Side chain swaps in a minibinder for kinesin light chain

The target is kinesin light chain from Didymodactylos carnosus.

Target sequence: MLGSIFRLESVHCDKEQEIWLADLDLCNEDDHDLEQLFDHMKKEMGSETTLISLGNLFRKMGDLDKAENYYKRLLNELAVGDSVIPYCHVGLGNVARQKGEYALALMNFDKALKIFLKTLPPDDLVIAITYNNIGLVQWNKGEYDLALMNYDKALNIRVKALPPDHPDIAGTYNNIASV

Starting binder: MTDGDAEVLIARARRHFRAIINGLVDDPEAEFDYIDDLLYMVIFESDNDDFVEEAEDLLDRVKARQRAYRRRRRRQ

Backbone model:
Amino acid sequence: MLGSIFRLESVHCDKEQEIWLADLDLCNEDDHDLEQLFDHMKKEMGSETTLISLGNLFRKMGDLDKAENYYKRLLNELAVGDSVIPYCHVGLGNVARQKGEYALALMNFDKALKIFLKTLPPDDLVIAITYNNIGLVQWNKGEYDLALMNYDKALNIRVKALPPDHPDIAGTYNNIASV
Amino acid sequence: MTDGDAEVLIARARRHFRAIINGLVDDPEAEFDYIDDLLYMVIFESDNDDFVEEAEDLLDRVKARQRAYRRRRRRQ
């Protein structure tokens, strides 16, 4: 379905499943509809956490354009220095990678990485995950030497932060072996 | 992100949250910010719906506690 957009009809909590449910309807790519959705979610759920959750829902449903729009809107709403900003770039990076837009994916992951390196300890697992994401995009582009460099950076952090037999260490080795 | 990454980040967030609840941290606001970083990474990056849901649920509880902490500080 090309050009389909969901319109939020209602939001409610499914008490049995302890999840928030959103009744969505197909709508146009109208910025007005997306703005109404954004404002409704802020009012009904009261936090940026809720808006992040909706953007991730669109990404997982495969509606990458809607996910992209949500992350971009969230970036436009956030104050300079807001702690959510690098994670919006992670989300945009993943959307771009899934769309095969590898240069855009790298640009977004690099923006996130720059912020993380300023704000987190240098051996933080968040930084390792970001290096791994960059390596994956480079591997998809056929830039194998660069991919290996970034996978090695992720491995060095994980070895220090995790037990020796942790699955994430094996996962990093699998990425390296795939090059 | 791997399922292992998500599991580690969530477990770390729970430990830091427990430390806040038990009054073991010098700067609760800095600790709340760090927990946000761990959970945001899971929410934005994990393809595993169970871990994303777990991280979202924990973040809601963390935010509620942060609001309560801030209310008590205003009374002082």

All structures and binding changes here are computed predictions, and none has been measured.

Trial 1. The binder's E45, on helix 2, hydrogen bonds to target N94 and N133 and rests against I129. After E45R, how does binding compare with the start?

Result: It is predicted to be far worse. No reliable bound pose emerges, suggesting that a long, positive arginine cannot replace an acid that accepts hydrogen bonds from two asparagines.

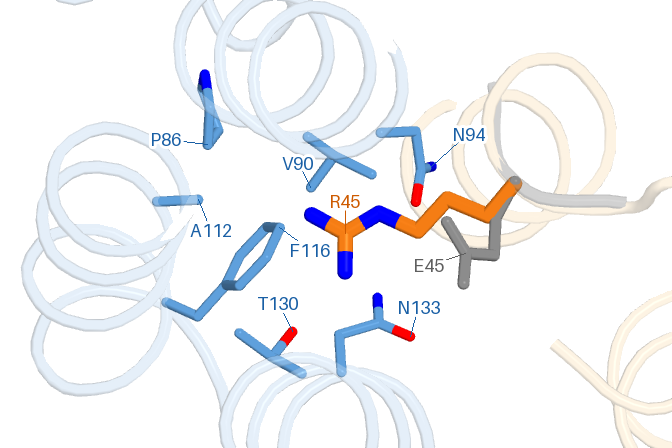
E45R overlaid on the earlier pose near target N94 and N133, with the old side chain gray, the new one orange and target residues blue. Only one of the repeated predictions is pictured each time, with dashes for its possible hydrogen bonds; the text goes by what most predictions agree on, which may be fewer bonds.

Trial 2. Binder L9 grazes target L125, V126 and I129, binder D47 forms a salt bridge with target R59, and binder D57 has no steady partner. How does L9F/D47E/D57N look for binding?

Result: Poor; predicted binding deteriorates. The binder's placement becomes uncertain. A bulky ring or a lengthened acid may fit badly, but the effects cannot be separated.

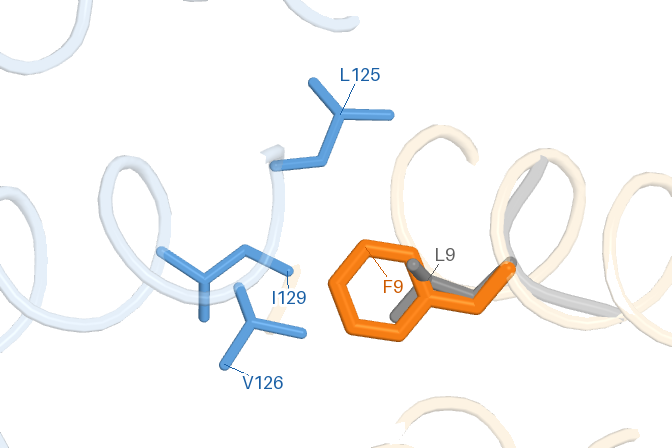
L9F overlaid on the earlier pose, beside target L125, V126 and I129.

Trial 3. Binder Y40 lies against target I52, V84 and Y87. Should we expect Y40I to help?

Result: No, expect a large decline. The model finds no convincing complex. Isoleucine is hydrophobic, but probably too short to cover the patch that tyrosine's ring spans.

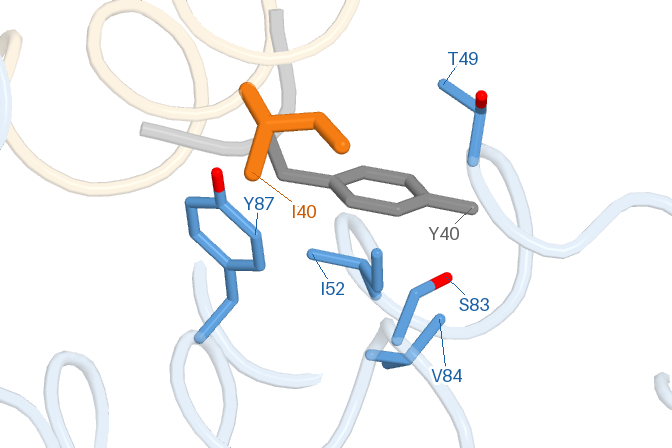
Y40I with target I52, V84 and Y87.

Trial 4. Binder D37 hydrogen bonds to target Y87 and touches L120, while binder D57 makes no lasting contact. What happens with D37Q/D57R?

Result: Predicted binding increases, making this the best design so far. Q37 keeps the packing and a backbone hydrogen bond to target Y87, and R57 gains a hydrogen bond to target Q17. That bond could be responsible, as could removing a charge beside hydrophobic residues.

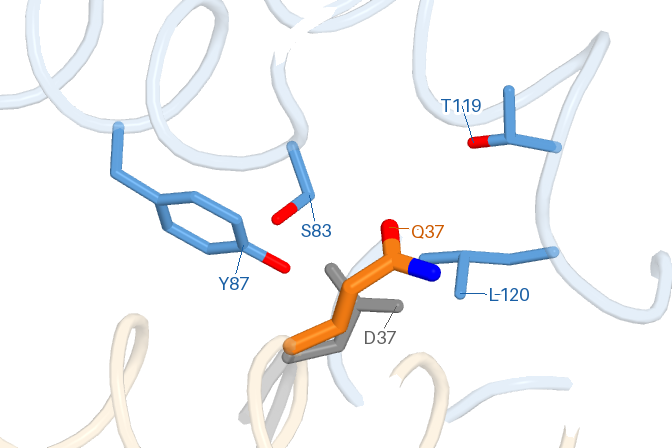
D37Q with target Y87 and L120.

Trial 5. The binder's new Q37 sits against target Y87 and L120. Is Q37M beneficial, detrimental or neutral?

Result: Neutral in the prediction, so Q37 stays. Methionine adds contact with target F116 and binder F44 reaches target G91, but binder D60 loses a hydrogen bond to target S47. These changes may cancel.

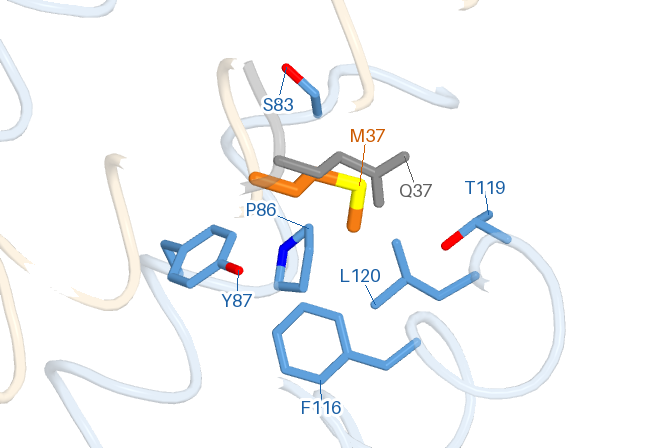
Q37M with target Y87, F116 and L120.

Trial 6. Binder D5 forms a salt bridge with target R158 and contacts I129 and D168. Binder S46 has a backbone hydrogen bond to target K60, and binder K63 brushes target E48. Which way does D5H/S46D/K63R push binding?

Result: Sharply downward, by prediction. No dependable pose remains. Losing the acid that pairs with target R158 is a plausible cause, though the other swaps may contribute.

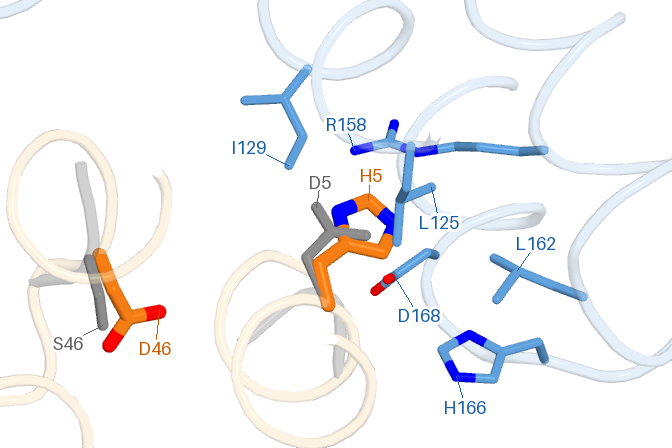
D5H/S46D overlaid on the earlier pose, with target I129, R158 and D168.

Trial 7. Binder D5 pairs with target R158, binder Y40 covers target I52, S83, V84 and Y87, and binder E53 has no steady partner. How does D5E/Y40I/E53Y compare with the best design so far?

Result: It is predicted to bind far worse. The binder cannot be placed with confidence. Y40I was damaging alone and may explain this, so we learn little about its companions.

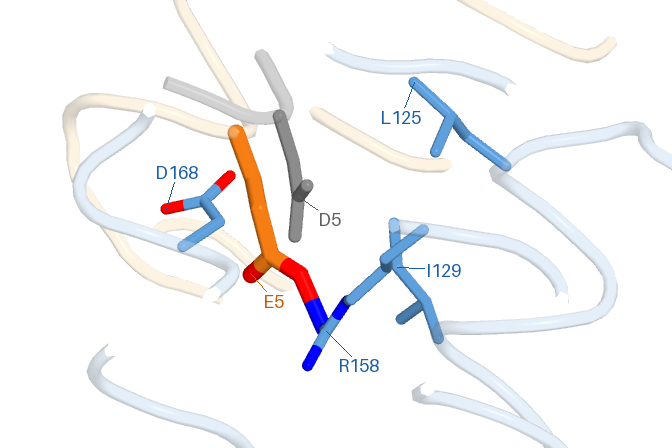
D5E with target I129, R158 and D168.

Trial 8. Binder D5 bridges to target R158, and binder Q37 leans on target Y87 and L120. How does D5E/Q37D look?

Result: Very poor; computed binding falls steeply. The bound arrangement is unclear. Since the starting binder docked with D37, suspicion falls on E5, whose extra length may misplace its charge between target R158 and the repelling D168.

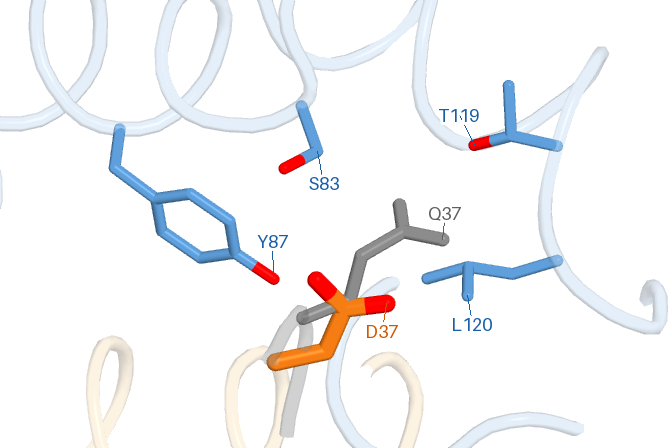
Q37D with target Y87 and L120.

Trial 9. Binder Q37 contacts target Y87 and L120, while binder I43 touches target S53 and makes a backbone hydrogen bond to N56. Should Q37F/I43F improve the binder?

Result: No, expect a steep decline. No trustworthy pose is found. Either rigid ring might crowd helix 2 away from the target.

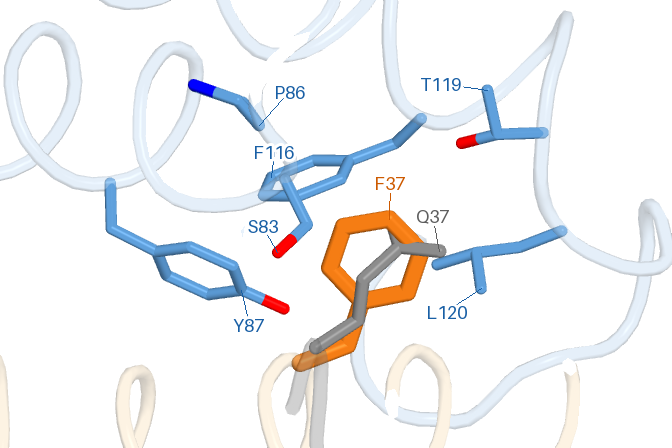
Q37F with target Y87, F116 and L120.

Trial 10. Binder P28 has no steady contact, binder D60 hydrogen bonds to target S47 and T49, and binder K63 skims target E48. What happens with P28V/D60A/K63L?

Result: Predicted binding stays about level, and the swaps are not kept. V28 remains unengaged, while A60 and L63 only graze target I19 and T49, respectively. The hydrogen bonds from D60 appear dispensable.

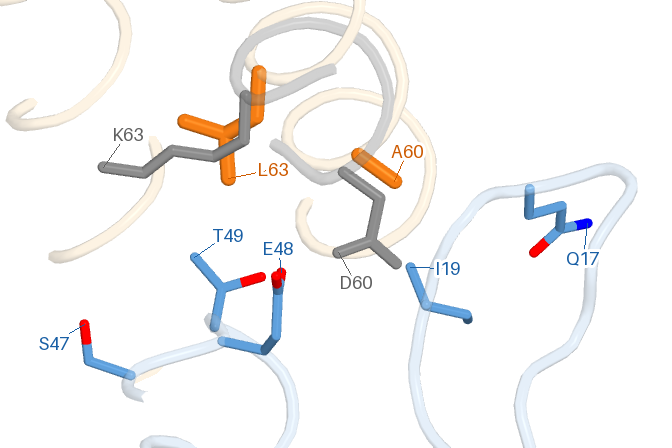
D60A/K63L with target I19, S47, E48 and T49.

Trial 11. Binder L38 lightly touches target D124 and V126, and binder E45 bonds to target N94 and N133. Which label fits L38Y/E45K: beneficial, detrimental or neutral?

Result: Strongly detrimental in the model. As with arginine, a positive residue at 45 comes with no reliable pose, although the larger Y38 could also interfere.

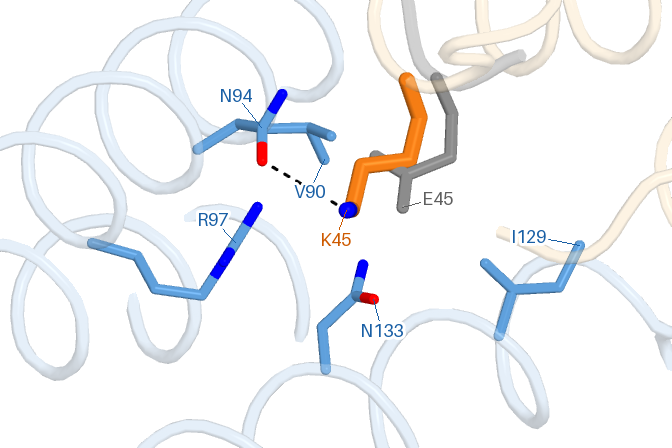
E45K with target N94, R97 and N133.

Trial 12. Besides bonding to those asparagines, binder E45 presses against target V90 and I129. In which direction does E45D push binding?

Result: Strongly upward in the prediction, and this becomes the best design so far. D45 keeps its bonds to both asparagines and still touches V90. Binder V8, L9 and M41 gain packing against target H166, I129 and V90, respectively, though binder T2 and M41 lose packing against target D168 and F116. The shorter acid may let the helices settle more snugly.

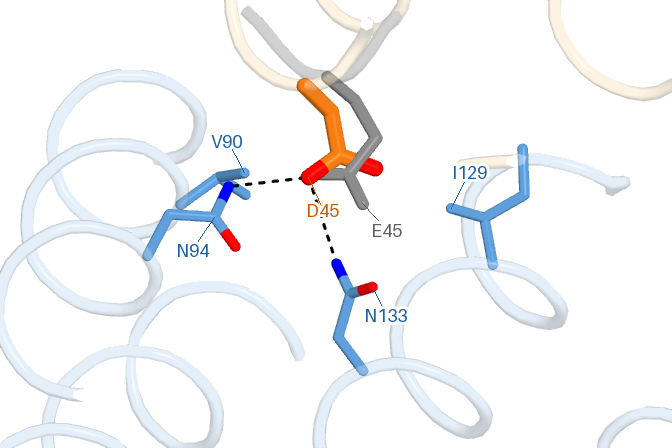
E45D with target V90, N94, I129 and N133.

Trial 13. Binder R12 rests on target L125, while binder D36 and R65 lack steady partners. Should we expect a gain from R12K/D36S/R65E?

Result: Yes, improvement is expected, and all three swaps carry forward. K12 only brushes target D124, and S36 and E65 stay unengaged. Binder D33 gains a hydrogen bond to target S83, and binder Q37 trades target L120 for S83. These contacts do not reveal which swap helps.

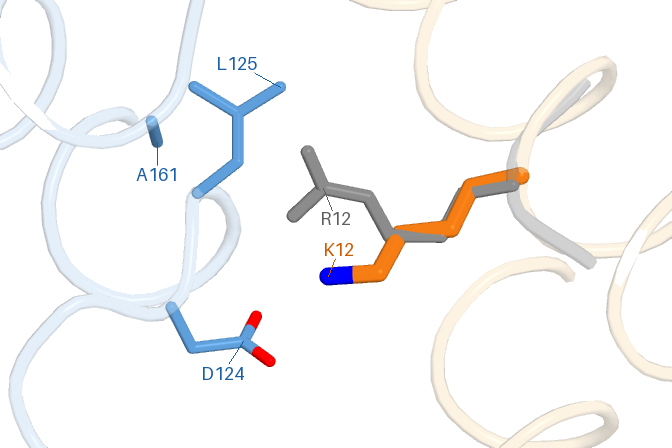
R12K with target D124 and L125.

Trial 14. Binder D5 pairs with target R158, and binder I43 has a backbone hydrogen bond to target N56. What does D5R/I43L do to binding?

Result: Predicted binding decreases greatly. The complex has no well-defined pose. Arginine would face target R158 with a like charge, a likely penalty, though I43L may share the blame.

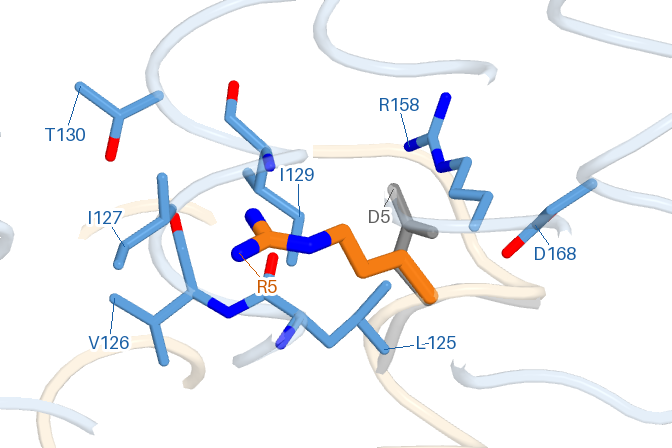
D5R overlaid on the earlier pose, near target I129, R158 and D168.

Trial 15. Binder Y34 touches target L120 and hydrogen bonds to D124. Binder F44 nestles among target I52, Y71, V84, Y87 and C88. Is Y34T/F44Y beneficial, detrimental or neutral?

Result: Highly detrimental, as computed. T34 loses its hold on the target. Y44 keeps most of the packing, apart from V84, and adds a backbone hydrogen bond to target N94. The cost may lie in losing Y34, burying a hydroxyl in a hydrophobic pocket, or both.

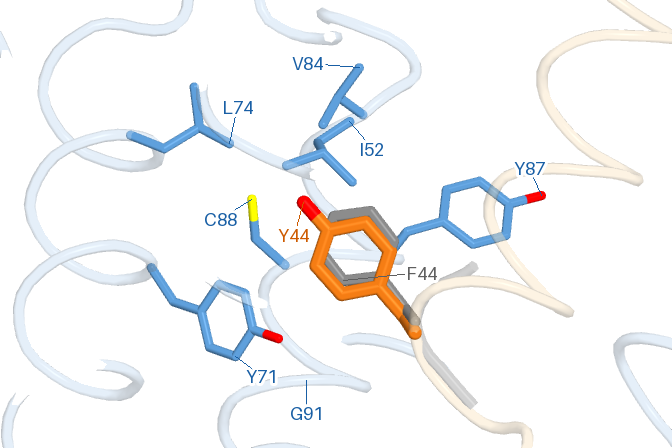
F44Y with target I52, Y71, Y87 and C88.

Trial 16. Binder Y34 meets target L120 and D124, binder F44 fills that pocket, and binder D49 forms a salt bridge with target K60. Which way does Y34K/F44G/D49E move binding?

Result: Downward, according to the prediction. K34 and E49 make no steady contact, and G44 offers only backbone hydrogen bonds to target R59 and N94. The pose shifts, bringing binder Y40 to target E48, which may partly offset the lost rings and salt bridge.

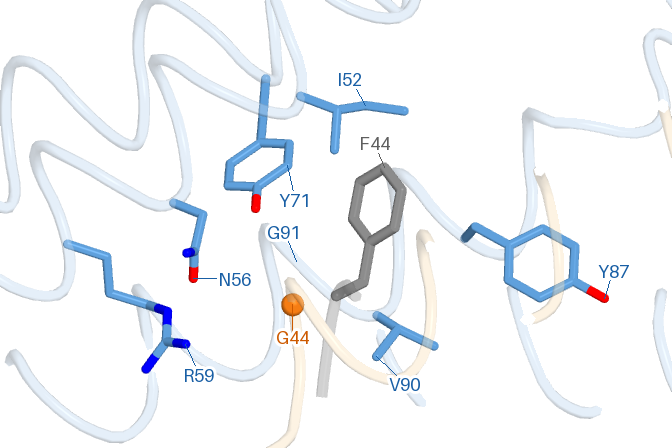
F44G with target I52, R59, Y71 and Y87.

Trial 17. Binder I43 has its backbone bond to target N56, and binder S46, in a loop, now just skims target N56, R59 and K60. How does I43L/S46L compare with the best design so far?

Result: It is predicted to bind far worse. No credible pose results. Leucine at 46 may suit those polar neighbors poorly, but neither swap is tested alone.

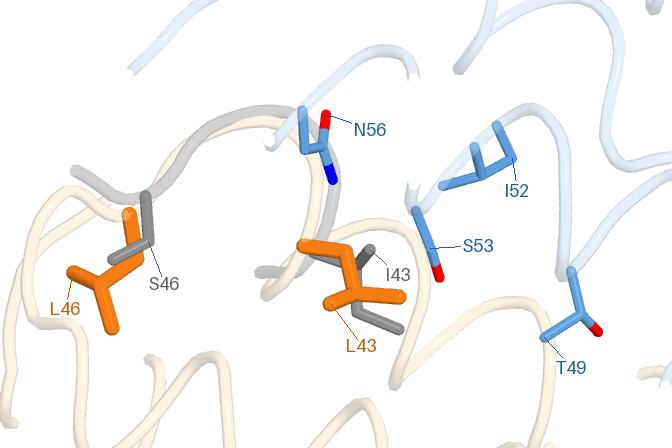
I43L/S46L with target I52, S53 and N56.

Trial 18. Binder M41 lies among target Y87, V90, V126 and I129, while binder L59 grazes target T49. How does M41L/L59Y look for binding?

Result: Very poor; modelled binding deteriorates sharply. L41 touches the same residues, Y59 settles against target T49, and binder D33 loses its bond to target S83. These modest changes do not explain so large a drop.

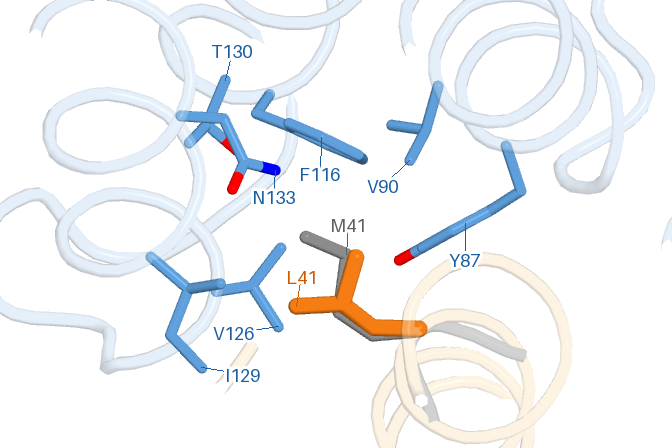
M41L with target Y87, V90, V126 and I129.

The overall best is the design from trial 13, carrying R12K/D36S/D37Q/E45D/D57R/R65E. It is predicted to bind far better than the start, with a confidently modelled interface.

Final binder: MTDGDAEVLIAKARRHFRAIINGLVDDPEAEFDYISQLLYMVIFDSDNDDFVEEAERLLDRVKAEQRAYRRRRRRQ

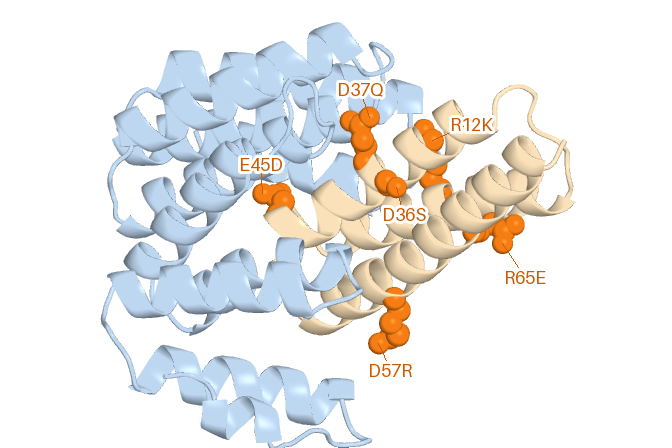
The final complex, with the target pale blue, the binder pale orange and side chains that differ from the start as orange spheres.

The predictions favor a binder whose helix 2 lays large, mostly nonpolar side chains around target Y87: an aromatic Y40, with M41 and F44 beside it. Only Y40 is tested alone, but every design replacing one of them fares worse. At binder position 45 they favor a short acid facing target N94 and N133, and at 37 a flexible, uncharged side chain, with glutamine and methionine about equal.

Around that core, the favored designs keep binder D5, D47 and D49 opposite target R158, R59 and K60, and binder Y34 against target D124, although this evidence comes from combined swaps. Binder positions 28, 60 and 63 seem more forgiving. The predictions argue against positive charge at binder positions 5 or 45, removing the aromatic rings, and assuming that mild-looking swaps such as D5E, M41L, I43L or F44Y are safe.